Researcher: The target is a right-handed beta helix domain-containing protein from Clostridium saccharobutylicum, possibly just one domain of it: MLNNCFYCTTIFLNEGIYYLDYNTEINGILITKPVNLIGINSRTLTKLNEDSTKYAITINSSNVRISNFKIDGSENFLFRDAIHFEENGGENIVIDNIEITRITRRGISFFGKNTNNCLVENCRFSYIKEQVNLLLK

The starting design is a 64-residue minibinder: MAVTFEVDGQKITLEKSPNRKNIIFKFPDGSTVRVEQIKPSDDPDAKQKAILSDKNGVIKEVEF

How does it sit?

Modeller: Its third strand pairs with the target's backbone from Asn117 to Asn122. Its second strand lies against target Arg124, Phe125 and Val132, and the loop between the two reaches target Lys113 to Asn116. These structures and all the binding effects are model predictions, so experiments could show something different.

Researcher: Binder Asn19, in that loop, rests on target Lys113 and makes a backbone hydrogen bond with Thr115. Does Asn19→Phe leave binding intact?

Modeller: Yes, predicted binding is essentially untouched. Phenylalanine still lies against Lys113, though the backbone bond goes. The ring seems to offer no net benefit, and the starting design remains the running best.

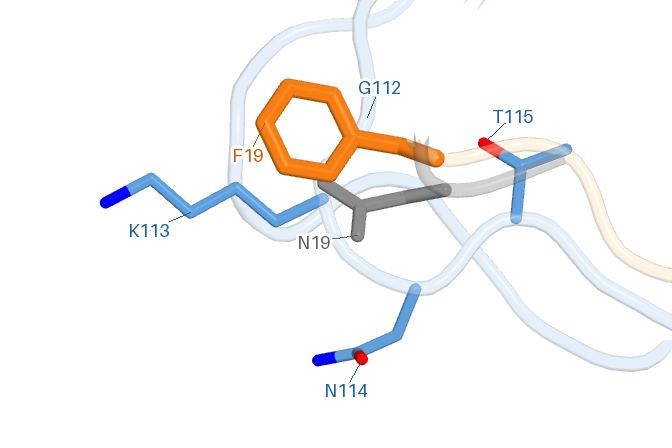
Asn19→Phe near target Lys113 and Thr115, with the old side chain gray, the new one orange and target residues blue. Dashes in these pictures mark polar contacts in a single prediction; only those that persist from model to model count as bonds in the text.

Researcher: Binder Asn22, in the third strand, pairs with the backbone of target Asn117 and Cys118. Describe the change in predicted affinity from Asn22→Thr.

Modeller: It holds steady, and the mutation is not kept. Threonine preserves the pairing and adds a hydrogen bond to target Asn116. The position probably works mainly through its backbone.

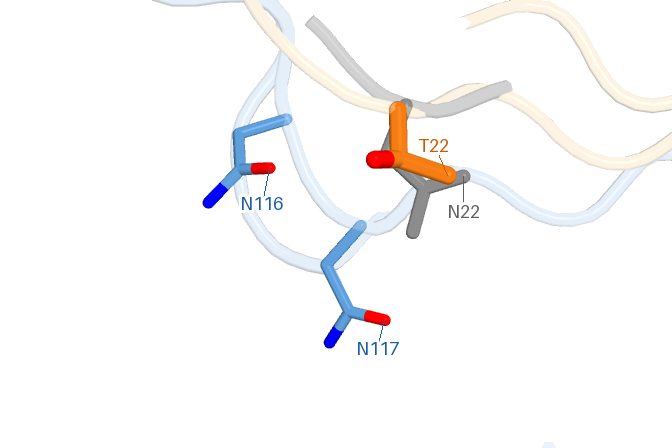
Asn22→Thr beside target Asn116 and Asn117.

Researcher: Binder Pro28, just past the third strand, leans on target Asn122. If I order Pro28→Lys, should it bind better or worse than the running best?

Modeller: Better; predicted binding improves, and this becomes the running best. Lysine only grazes Asn122, so its own contacts don't explain the gain. Removing proline may let the end of the strand settle more comfortably.

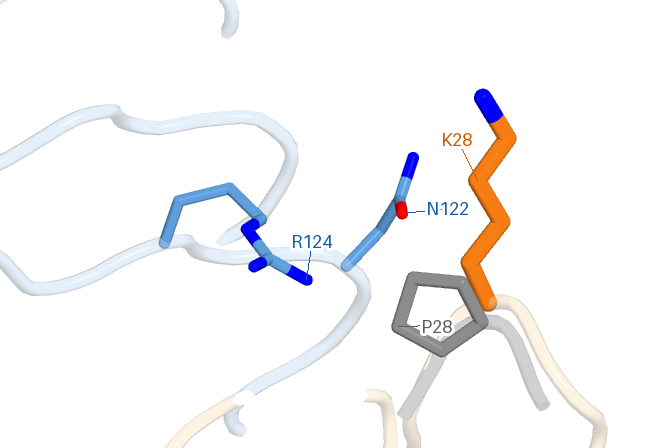
Pro28→Lys near target Asn122 and Arg124.

Researcher: Binder Gln10, in the second strand, hydrogen-bonds to the backbone of target Cys123 and Phe125 and lies against Arg124. Is binding preserved, improved or reduced after Gln10→Asp?

Modeller: Sharply reduced, in the prediction. The binder shifts, and aspartate touches Phe125 and bonds to target Asn133 instead. Binder Asp8 also loses its salt bridge to Arg124. Aspartate is shorter and has no side-chain hydrogen bond donor, which probably prevents it from bridging the two backbone sites.

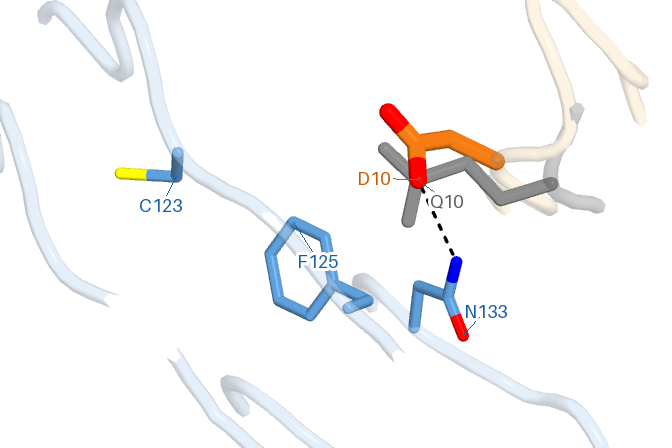
Gln10→Asp, overlaid near target Cys123, Phe125 and Asn133.

Researcher: On the same strand, binder Ile12 sits against target Phe125. State whether Ile12→Ser is favourable or unfavourable.

Modeller: Strongly unfavourable for predicted binding. No reliable bound arrangement emerges. A small polar side chain probably leaves a gap in the hydrophobic surface facing the target, and may also weaken the binder's own strand.

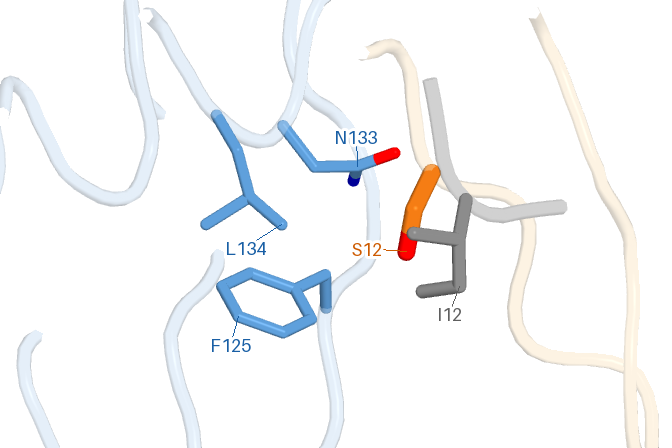
Ile12→Ser, overlaid near target Phe125, Asn133 and Leu134.

Researcher: Binder Asp8, in a loop, makes a salt bridge and a hydrogen bond with target Arg124. Can you help me understand how Asp8→Glu affects recognition?

Modeller: Predicted recognition suffers badly. Glutamate finds no lasting contact, and binder Gln10 and Ile12 come off target Arg124 and Phe125. Since the charge is unchanged, side-chain length or the shape of the loop is the likely issue.

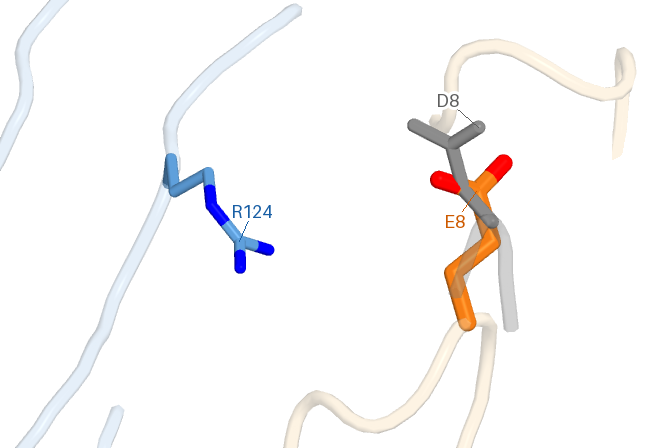
Asp8→Glu near target Arg124.

Researcher: Back to binder Gln10 and its bonds to the backbone of target Cys123 and Phe125. Does Gln10→Glu leave binding intact?

Modeller: No, it severely impairs predicted binding. Glutamate keeps the bond to Phe125 but loses the one to Cys123, and binder Asp8 again lets go of target Arg124. The length matches glutamine's, which suggests that the amide's ability to donate a hydrogen bond matters.

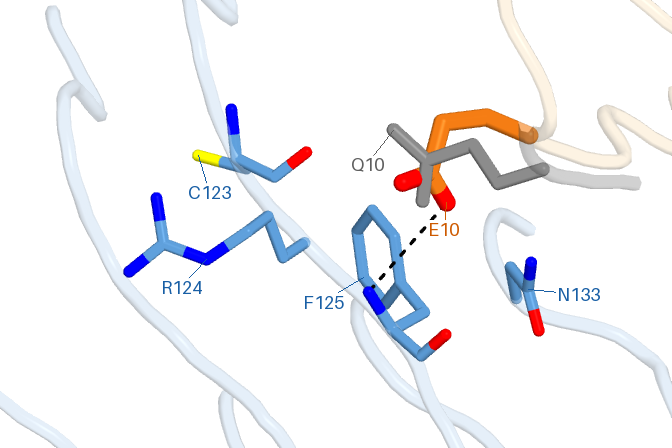
Gln10→Glu beside target Cys123, Arg124 and Phe125.

Researcher: In the running best, binder Phe25 on the third strand nestles among target Phe110, Val120 and Leu134. What does Phe25→His do to predicted affinity?

Modeller: It falls steeply, and the binder has no dependable placement. Histidine retains a ring, but its polar nitrogens probably fit poorly among these hydrophobic side chains.

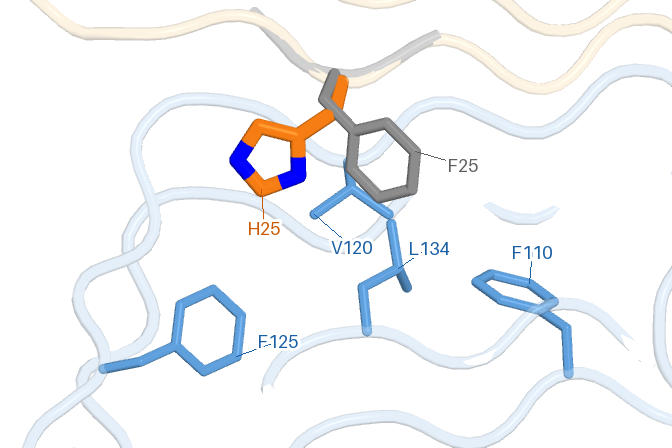
Phe25→His among target Phe110, Val120, Phe125 and Leu134.

Researcher: Suppose I order Phe25→Leu, facing those same target residues. Better or worse than the running best?

Modeller: Worse; predicted binding drops, though less than with histidine. Leucine still meets Val120 and Leu134 but misses Phe110. Together, the two designs suggest that hydrophobic character comes first here, with aromatic bulk filling the space more fully.

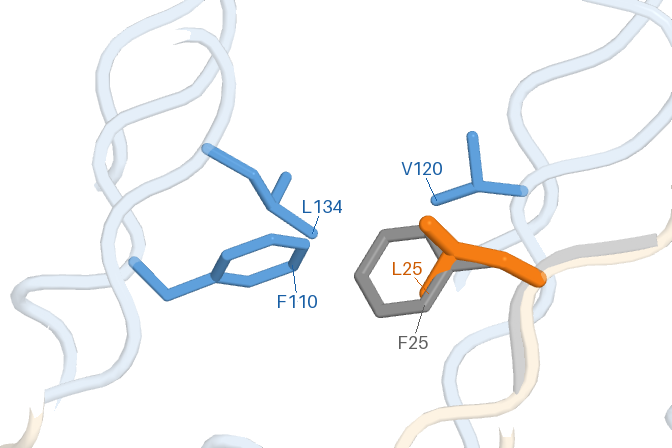
Phe25→Leu among target Phe110, Val120 and Leu134.

Researcher: Binder Lys21, in the loop before the third strand, now only brushes target Thr115 and Asn116. Is binding preserved, improved or reduced by Lys21→Asp?

Modeller: Reduced, according to the prediction. Aspartate gains a backbone bond with target Asn117, while binder Asn22 trades its bond to Asn116 for one to Asn117. These contacts don't clearly explain the loss, although the reversed charge or an altered loop shape could contribute.

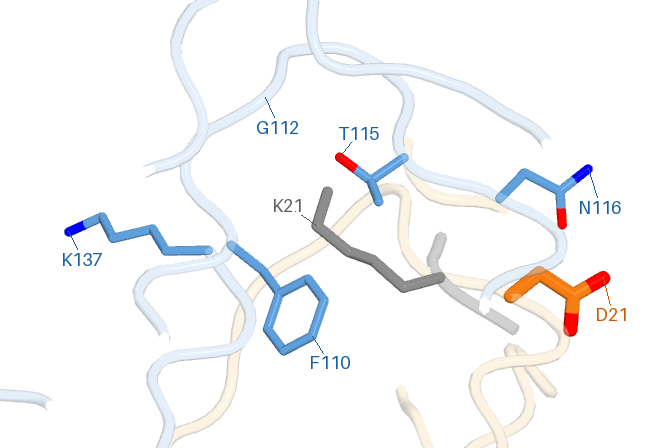
Lys21→Asp near target Thr115, Asn116 and Lys137.

Researcher: Binder Ile23, in the third strand, presses against target Phe110 and Cys118. Is Ile23→Thr favourable or unfavourable?

Modeller: Unfavourable for predicted binding. Threonine touches both residues still, but binder Glu15 and Ser17 lose bonds to the backbone of target Leu134 and Leu136. A smaller side chain with a hydroxyl probably fills this nonpolar spot less well.

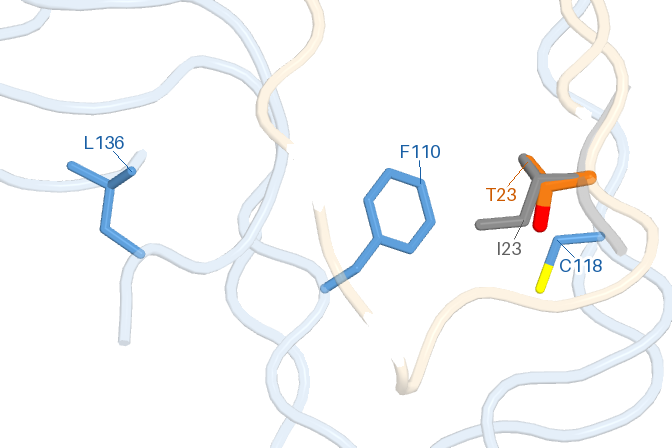
Ile23→Thr beside target Phe110, Cys118 and Leu136.

Researcher: How is recognition affected by Gln10→Tyr, where the binder's glutamine spans the backbone of target Cys123 and Phe125?

Modeller: Predicted recognition suffers greatly. Tyrosine lies against both residues but bonds only to Cys123. The binder moves, and its Asp8 parts from target Arg124. The bulky ring apparently cannot reproduce the amide's bonding geometry.

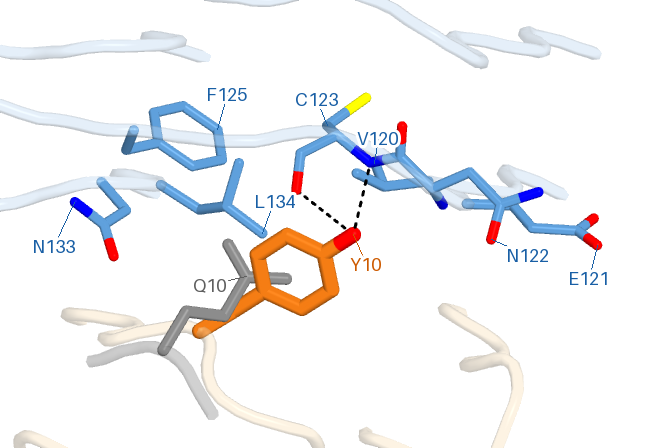
Gln10→Tyr, overlaid near target Cys123, Phe125 and Asn133.

Researcher: Does Gln10→Asn, with a shorter amide facing that same target backbone, leave binding intact?

Modeller: No, predicted binding is heavily impaired. Asparagine only skims target Cys123, Phe125 and Asn133, and binder Asp8 loses Arg124 once more. Taken with the other replacements, this suggests the site needs both glutamine's amide and its reach.

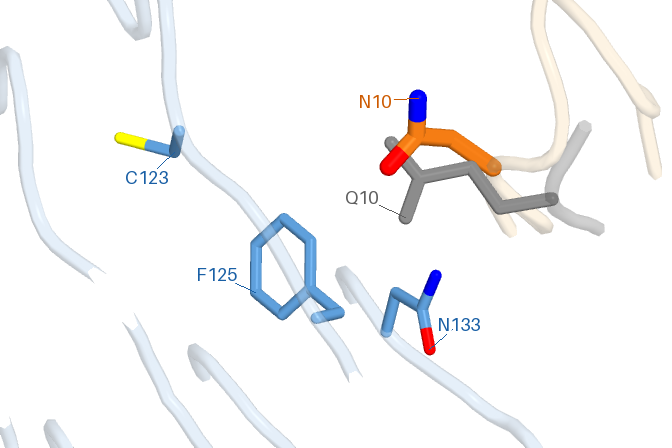
Gln10→Asn, overlaid near target Cys123, Phe125 and Asn133.

Researcher: Binder Thr13, in the second strand, touches target Val132 and pairs with the backbone of Leu134. How does predicted affinity change with Thr13→Val?

Modeller: It stays level, so the running best stands. Valine keeps the Val132 contact, though not the backbone bond. The two side chains have similar branched shapes, so the hydroxyl seems dispensable.

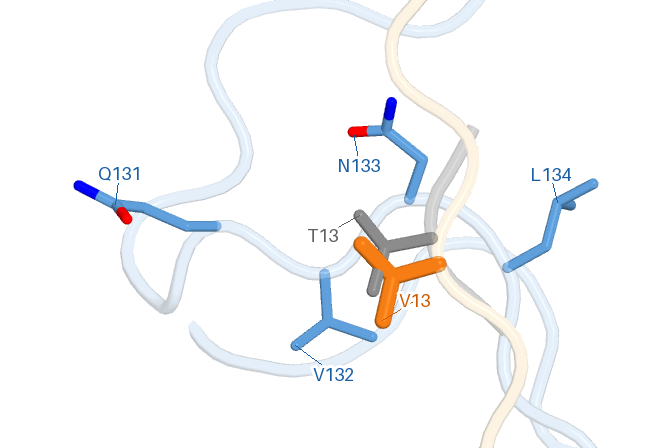
Thr13→Val near target Val132 and Leu134.

Researcher: Further along, binder Glu15 forms a salt bridge with target Arg106, rests on Leu135 and pairs with the backbone of Leu134 and Leu136. Would Glu15→Leu be a better or worse order than the running best?

Modeller: Worse; binding is expected to drop. Leucine meets target Val132 and Leu135 and keeps the Leu136 bond, but loses the salt bridge and the Leu134 bond. The added hydrophobic contact apparently cannot make up for them.

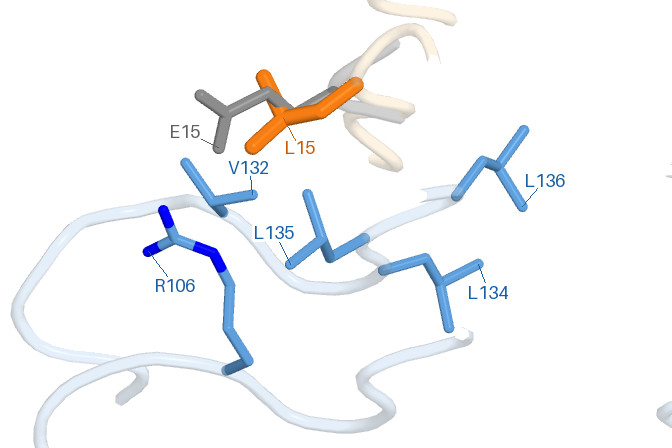
Glu15→Leu near target Arg106, Val132 and Leu135.

Researcher: Binder Arg20, in the loop between these strands, makes only glancing contact with target Lys113 and Thr115. Is binding preserved, improved or reduced after Arg20→Ala?

Modeller: Improved, in the prediction, making this the running best. Alanine tucks against Thr115. Binder Asn19 and Ile23 gain contact with target Lys113 and Thr115 respectively, and binder Ser17 bonds to the backbone of target Phe110, though a few other contacts go. Removing a long, positive side chain near Lys113 may let the loop sit closer.

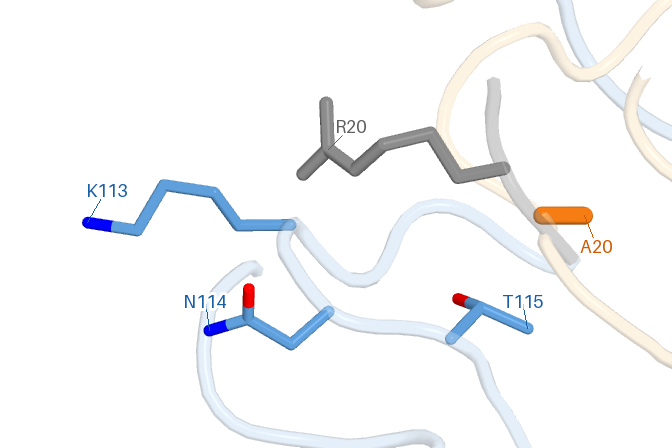
Arg20→Ala beside target Lys113, Asn114 and Thr115.

Researcher: Which design is best overall?

Modeller: The one carrying Pro28→Lys and Arg20→Ala. It is predicted to bind far better than the starting design, with a confidently modelled interface.

Its sequence is: MAVTFEVDGQKITLEKSPNAKNIIFKFKDGSTVRVEQIKPSDDPDAKQKAILSDKNGVIKEVEF

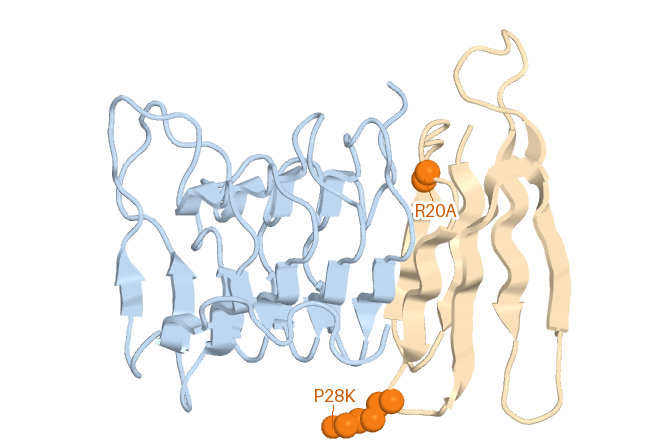
The final complex, with the target pale blue, the binder pale orange and the side chains of Ala20 and Lys28 as orange spheres.

Researcher: So what does this target want from a binder?

Modeller: The predictions favour two strands paired with the target's backbone, one along Asn117 to Asn122 and the other along Asn133 to Leu136. They favour hydrophobic binder side chains facing the target's nonpolar residues: Ile12 against Phe125, Ile23 against Phe110 and Cys118, and Phe25 against Val120. Avoid making these smaller or more polar.

The preferred polar contacts are specific. Keep binder Gln10 for the backbone of target Cys123 and Phe125, and binder Glu15 for target Arg106. Aspartate is favoured over glutamate at binder position 8, although its salt bridge to target Arg124 is not evident in the final complex.

In the binder's loops, the predictions favour alanine over arginine at 20 and lysine over proline at 28, and argue against aspartate at 21. Binder positions 13, 19 and 22 each tolerate the one replacement tried, without gaining from it.